User: This site on a bacterial Roadblock/LAMTOR2 domain-containing protein mixes greasy side chains with charged ones. How can a binder bury the first kind without stripping water from the second and leaving them unpaired?

The target sequence: MLKHLLISNDGLMIASALPTGVDEDRVGAMSAALLSLGDRAGRELARGSIDRIMIQGEKGYVIMTSSGDEAVLTIMAKPNAKLGLIFLDIKRASEALAKLI

The starting minibinder, 81 residues long: SDSDEEYSSFLFFQIIRAQLIAKELKKKNKGVKIAGILILPEIDPEDDGIVKLTTTVTVTNKKGNKLKKNLVSKKKLSSSQ

Co-folded model of the target and the binder:
Amino acid sequence: MLKHLLISNDGLMIASALPTGVDEDRVGAMSAALLSLGDRAGRELARGSIDRIMIQGEKGYVIMTSSGDEAVLTIMAKPNAKLGLIFLDIKRASEALAKLI
Amino acid sequence: SDSDEEYSSFLFFQIIRAQLIAKELKKKNKGVKIAGILILPEIDPEDDGIVKLTTTVTVTNKKGNKLKKNLVSKKKLSSSQ
């Protein structure tokens, strides 16, 4: 069964309803553009610098944040995801990396 | 739940690894402007105890060429059994 191939370390990727249309370069560009516009909107609306942008759709979430100075982190999540835990994971990971520098 | 906490820990580790890879790729490829990190979770419907995280780190150099590194990590989550 395909479960065994997923456990192997061969890098095989199982197609799902969402990933077949996912272009990593296009996702990165869209995320950066949304974060830039969101940052401007946050300043215009007196909310300061943004932490993240979240898109909520029928099939789940797309969470976008800046990671470090020059990286964009995009995480896809299912509708039943524990968003608070995801946000905490992102925050703690960023703090941990900052202390390593 | 226990499985939620295990998933959270697994995701945390993948975020850390992805950020370190992005930092390394940008360091080795001077002039990189933006690194993109995509983490795509999948769960096998016939084995709901296994979560697969496919992490793609993409950097674009000054010439417009794209460099990509993929990571696939799998974790069997505890069942309530």
């Amino acid at each position: 069964m395909l479960k065994h191939l997923l456990i192997s370390n061969d890098g095989l990727m199982i197609a799902s309803a969402l990933p077949t249309g996912v272009d990593e370069d296009r996702v990165g560009a869209m995320s950066a553009a949304l974060l830039s516009l969101g940052d401007r909107a946050g300043r215009e609306l007196a909310r300061g610098s943004i932490d993240r942008i979240m898109i909520q759709g029928e099939k789940g979430y797309v969470i976008m944040t800046s990671s470090g100075d020059e990286a964009v982190l995009t995480i896809m999540a299912k509708p039943n995801a524990k968003l608070g835990l995801i946000f905490l994971d992102i925050k703690r990971a960023s703090e941990a990396l900052a202390k390593l520098i | 739940s226990d499985s939620d906490e295990e998933y959270s820990s697994f995701l945390f580790f993948q975020i850390i690894r992805a950020q370190l890879i992005a930092k390394e790729l940008k360091k080795k490829n001077k002039g990189v402007k933006i690194a993109g990190i995509l983490i795509l979770p999948e769960i096998d419907p016939e084995d709901d105890g296994i979560v697969k995280l496919t992490t793609t780190v993409t950097v674009t150099n000054k010439k417009g060429n794209k460099l990509k590194k993929n990571l696939v990590s799998k974790k069997k989550l505890s069942s309530s059994q």

Expert: It needs a shape that brings nonpolar surfaces together while charges find partners or stay in water. All structures and outcomes here are computed, with predicted complexes judged at their interface, and none is measured. Each trial makes replacements in the binder and is compared with the parent, the best design so far.

User: The first trial is I37→L + L38→N, in the binder's first strand. What happens?

Expert: The starting design has no reliable placement on the target, so neither old residue has known contacts. The pair is predicted to impair binding and is dropped. The variant is just as uncertainly placed, leaving no contacts to explain why.

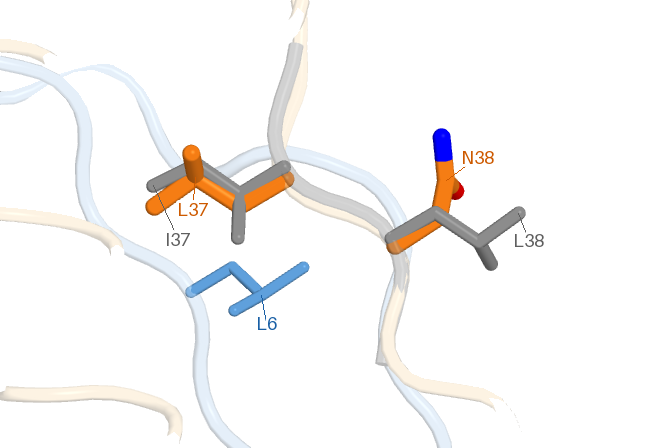
I37→L + L38→N near target L6, with old side chains gray, new ones orange and target residues blue. Dashes in these pictures mark polar contacts in a single prediction; some don't hold up in repeat predictions, and the text doesn't count them.

User: What about E46→D + K52→W, in a loop and the second strand?

Expert: Again the old contacts are unknown. Predicted affinity is lower, and the parent stays. Tryptophan offers plenty of surface to bury, but no dependable pose emerges to show it being used.

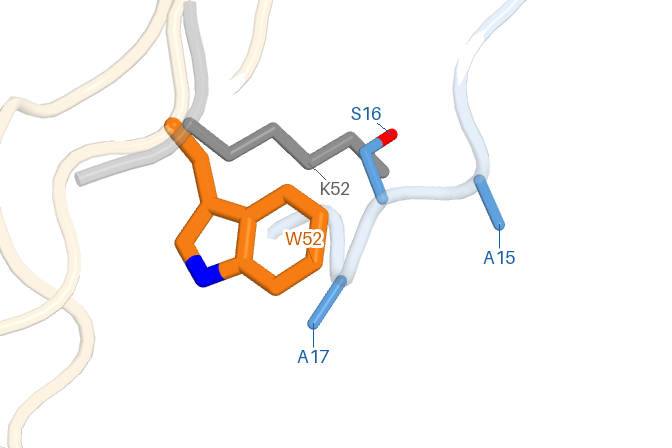
K52→W near target A15, S16 and A17.

User: And F12→Q + D44→E?

Expert: F12 is in the binder's helix and D44 in a loop, neither with an established partner. This variant is inferior by the score. Its position also remains unresolved, so losing the aromatic ring is only a possible cause.

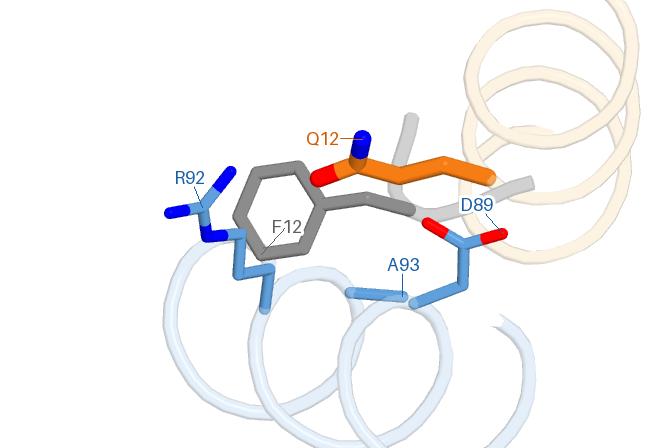
F12→Q beside target D89, R92 and A93.

User: How does S9→E + L40→I fare?

Expert: S9 lies in the helix and L40 in the first strand, both without known contacts. Predicted binding is stronger, and this becomes the parent. A credible pose appears, with I40 against target M76 and E9 making no consistent contact. Isoleucine branches close to the backbone and favors strands, so it may steady this segment, though the two effects cannot be separated.

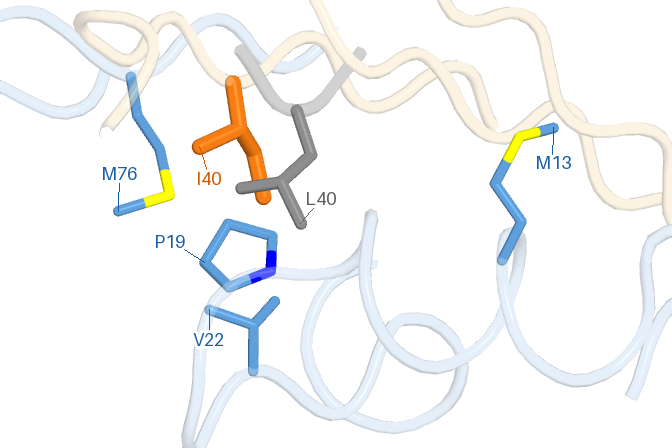
L40→I among target M13, P19, V22 and M76.

User: What does K26→E + E42→R do?

Expert: K26, in the helix, rests on target E70 and hydrogen-bonds to its backbone, while loop residue E42 grazes target A17. Predicted affinity is far lower, so both are discarded. The pose becomes unreliable. An acid at 26 probably repels target E70, although R42 may share the blame.

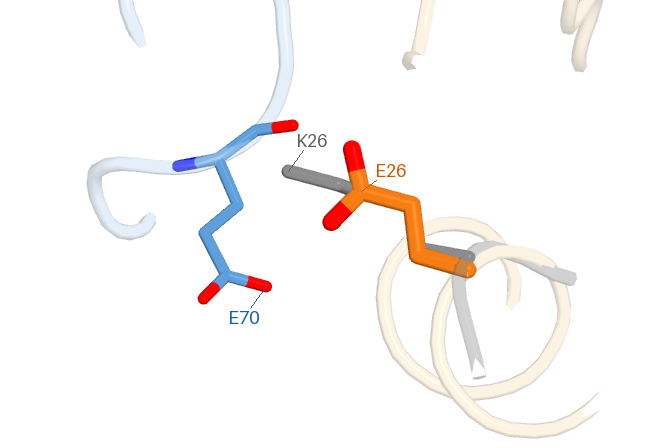
K26→E beside target E70.

User: What about L38→I alone?

Expert: L38 reaches from the first strand to target E24, V27 and T74. Predicted binding is essentially unchanged, and the parent keeps leucine. In a shifted pose, I38 retains E24 and V27 but loses T74, and binder I37 leaves target A71. Either hydrophobic shape seems adequate here.

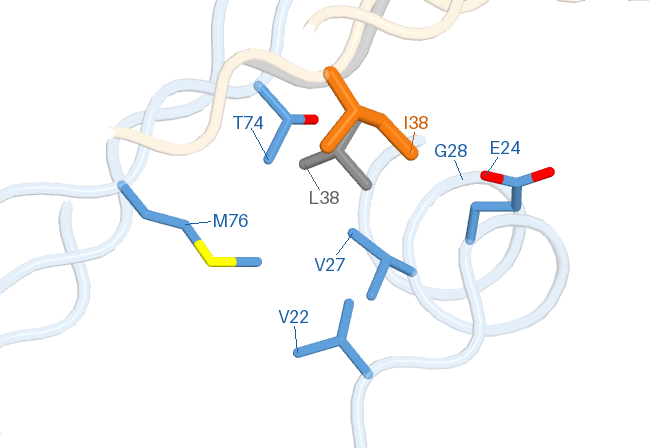
L38→I with target E24, V27, T74 and M76.

User: And F12→Y + Q19→I, both in the helix?

Expert: F12 lies against target D89, R92 and A93. Q19 hydrogen-bonds to target S67 and touches target L97. The pair is predicted to improve binding and is carried forward.

Y12 keeps the same three partners, while I19 gives up the hydrogen bond and stays on L97. The pose moves, bringing binder K23 onto target E70 and breaking the salt bridge from binder D4 to target K82. Tyrosine plausibly suits a partly charged surface and isoleucine a leucine neighbor, but neither is tested alone.

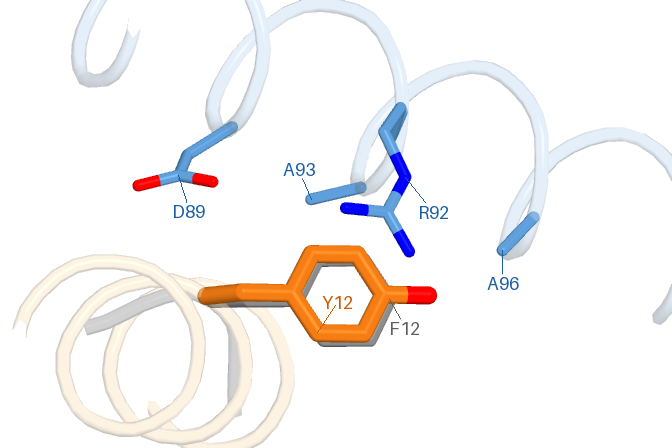
F12→Y against target D89, R92, A93 and A96.

User: What comes of I50→T + T60→V?

Expert: Both sit in the second strand, with no lasting target contact. The variant is far inferior by the score and is set aside. It has no trustworthy pose, which the contacts do not explain. The binder's own fold may be disturbed.

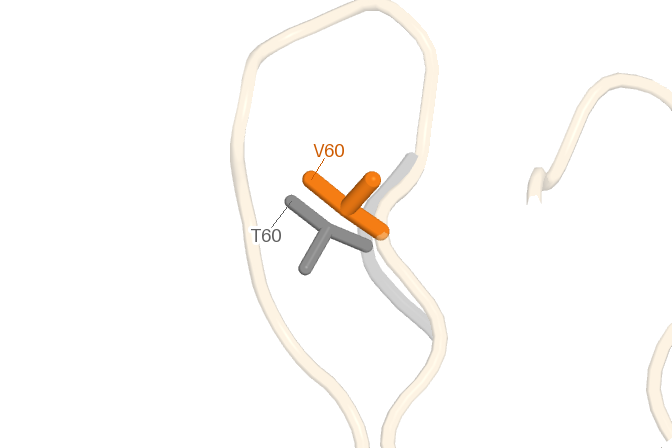
T60→V, with no target residue close enough to draw.

User: How about L38→N + T56→M?

Expert: L38 now touches target E24, V27, T74 and M76, and T56, in the second strand, also meets E24. Predicted binding is much weaker, so the parent stands. No clear pose survives. Asparagine is probably too polar to bury against valine and methionine, which fits the tolerance of isoleucine and the earlier N38 result, though N38 always has a companion replacement.

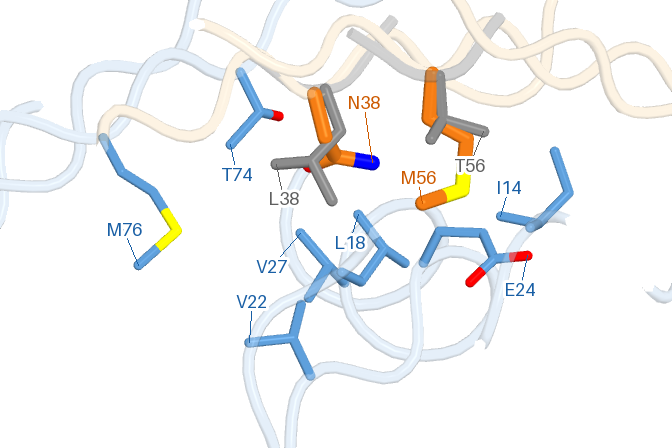
L38→N + T56→M near target E24, V27, T74 and M76.

User: And L11→K + K69→P?

Expert: L11, in the helix, presses on target I86, and K69, in the third strand, on target I7. These replacements are predicted to impair binding severely and are not kept. The binder's placement turns uncertain. Either could be responsible: lysine brings a charge to a hydrophobic contact, and proline removes a backbone NH that strands use for pairing.

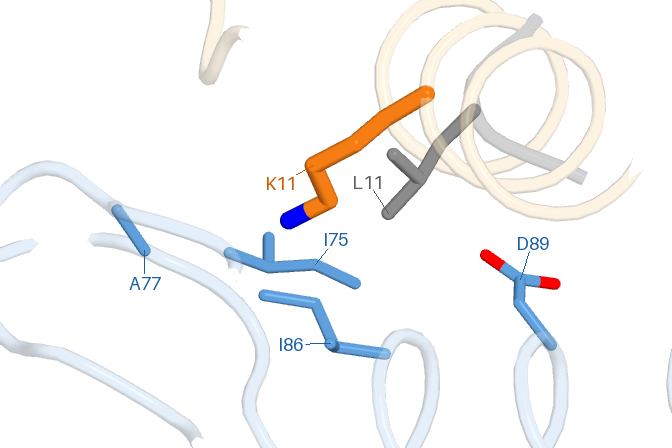
L11→K near target I75, A77, I86 and D89.

User: What happens with P41→I + L71→Y?

Expert: P41, in the first strand, sits on target M76, whereas L71, in the third, has no regular partner. Predicted affinity is higher, giving a new parent.

I41 forms backbone hydrogen bonds with target T74 and M76 and nestles against target I75, while Y71 only brushes target A15. As the pose adjusts, binder D4 regains its salt bridge to target K82 and binder Y7 reaches target L85. Replacing proline frees a backbone NH and likely extends the pairing between the two proteins' strands, though Y71 may contribute.

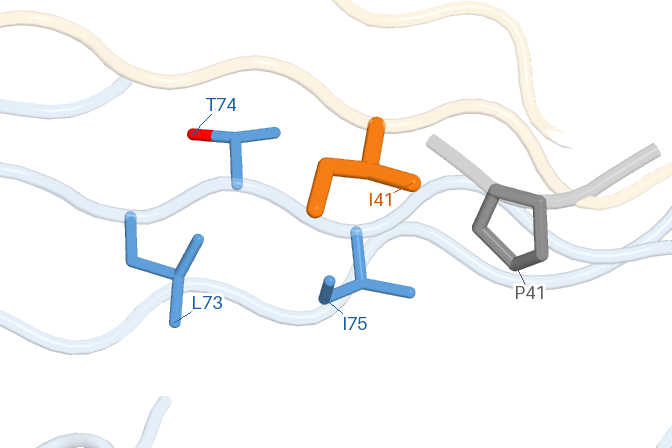
P41→I alongside target L73, T74 and I75.

User: What about I40→H + D44→E?

Expert: I40 now contacts target L18 and V27, and D44 makes a salt bridge with target K78. Predicted binding is weaker, and neither is retained.

H40 touches target L18 and M76 and hydrogen-bonds to target T74, but loses V27. E44 only skims K78. Elsewhere, binder K26 gains a salt bridge to target E70, and binder T56 leaves target E24. The new polar bonds apparently fail to repay the lost hydrophobic contact and K78 bridge.

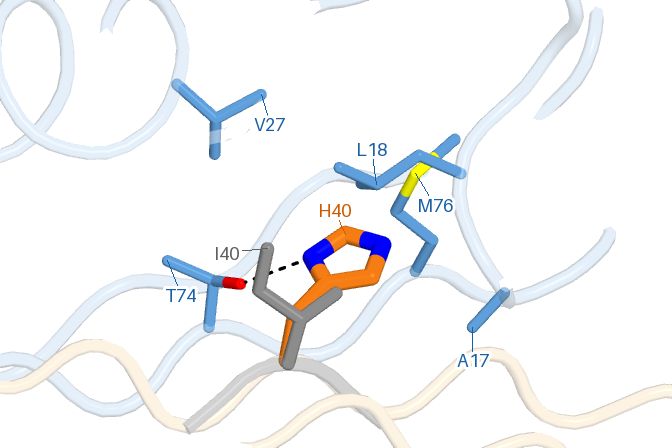
I40→H among target L18, V27, T74 and M76.

User: And T54→S?

Expert: T54, in the second strand, leans on target A17. Predicted affinity is about the same, so threonine stays. Serine keeps that contact, suggesting that the extra methyl group matters little.

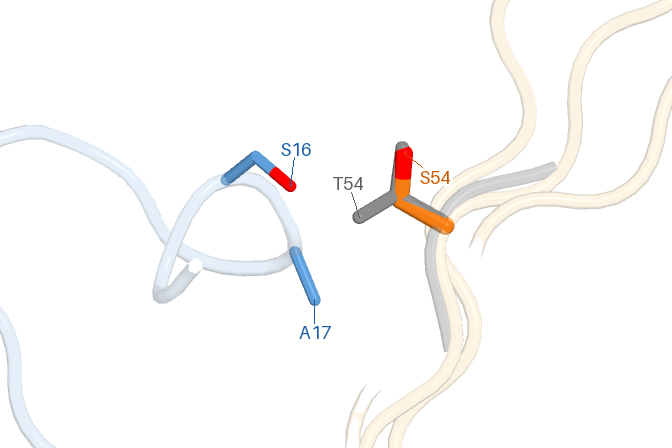
T54→S beside target S16 and A17.

User: What does I43→S do?

Expert: I43, in the loop after the first strand, touches target I75 and I86 and makes a backbone hydrogen bond with target M76. The variant is superior by the score and becomes the parent.

S43 has just a glancing contact with target K78, so its own contacts do not explain the gain. The pose changes: binder I15 reaches target I90, I19 meets target S67, and L20 meets target L97, while binder I19 and I37 lose some other contacts. Removing the isoleucine may let the helix seat better.

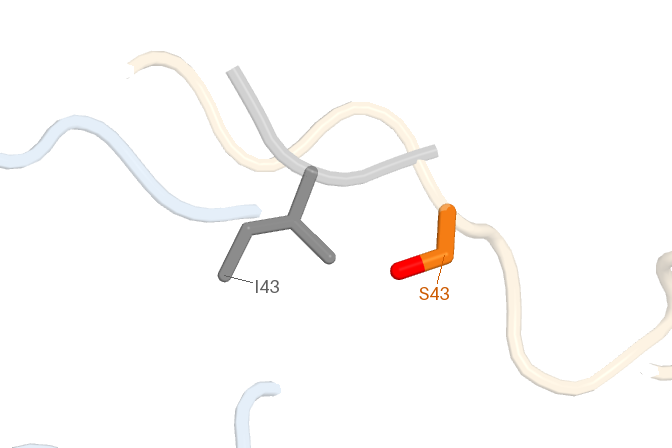
I43→S, with no target residue near enough to show.

User: How does S8→Y + Y12→E fare?

Expert: In the helix, S8 hydrogen-bonds to target D89, and Y12 covers target D89, R92 and A93. Predicted affinity is much lower, and the parent is unchanged. The pose is no longer dependable. Tyrosine may crowd the space serine fits, while glutamate removes a ring and brings negative charge near D89. Both nonaromatic replacements at 12 occur in losing pairs, which hints that the ring matters.

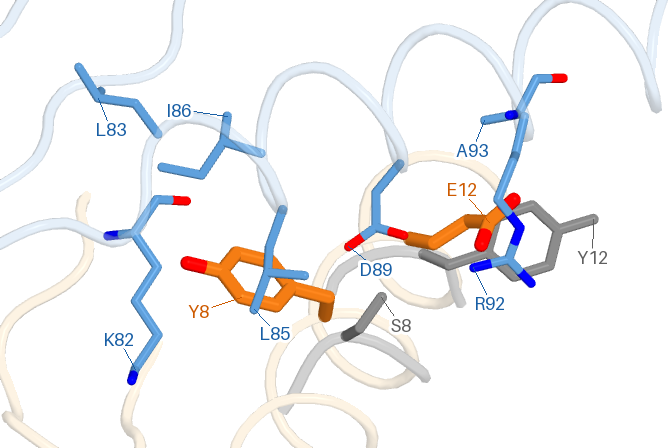
S8→Y + Y12→E near target L85, D89, R92 and A93.

User: And A35→K + S43→Y?

Expert: A35, in the first strand, forms backbone hydrogen bonds with target E70 and V72, and S43 lightly touches target K78. Predicted binding is far weaker, so the pair is dropped.

K35 loses those bonds and scarcely reaches E70. Y43 bonds to the backbone of target M76 and rests on target A77, but the pose shifts, undoing the contacts of binder I15 with target I90 and binder I19 with target S67. Lysine may disrupt the strand pairing, and bulk at 43 may displace the helix, as isoleucine seemed to.

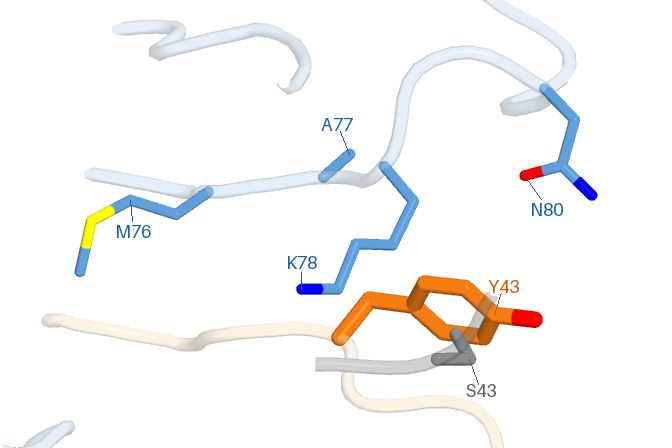
S43→Y near target M76, A77, K78 and N80.

User: Which design is best overall, and what does this target want?

Expert: The best carries S9→E + F12→Y + Q19→I + L40→I + P41→I + I43→S + L71→Y. Its predicted binding is far stronger than the start's, and its interface is modelled with confidence.

Its sequence: SDSDEEYSEFLYFQIIRAILIAKELKKKNKGVKIAGILIIIESDPEDDGIVKLTTTVTVTNKKGNKLKKNYVSKKKLSSSQ

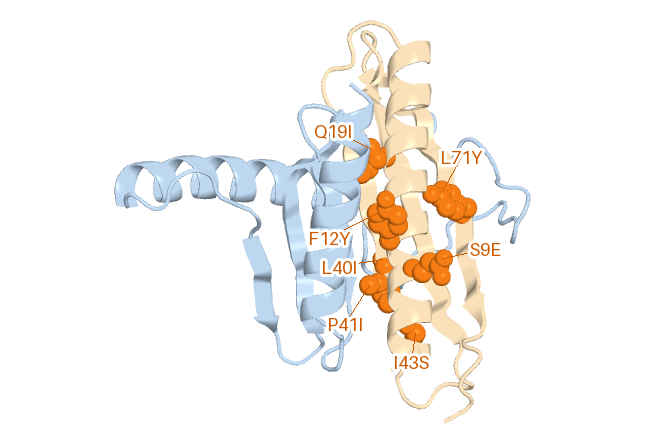
The final complex, with the target pale blue, the binder pale orange and side chains that differ from the start as orange spheres.

The predictions favor a strand and a helix working together. Binder A35, I37, I39 and I41 pair through their backbones with the target strand from E70 to M76. Hydrophobic side chains suit this stretch: leucine or isoleucine at 38, and isoleucine at 40 and 41.

On the helix, binder L11, I15, I16, I19 and L20 supply nonpolar surface for target I86, I90, A93 and L97. An aromatic ring at 12 lies over target D89 and R92, and a small hydroxyl side chain at 8 bonds to D89. Opposite charges meet around this core: binder D4 with target K82, binder K26 with target E70, and binder K68 with target E24 and D25.

The predictions favor serine over isoleucine at 43. With less certainty, because these come from paired replacements, they argue against proline in the strands, polar side chains at 11, 38 or 40, acids at 12 or 26, and bulk at 8 or 35.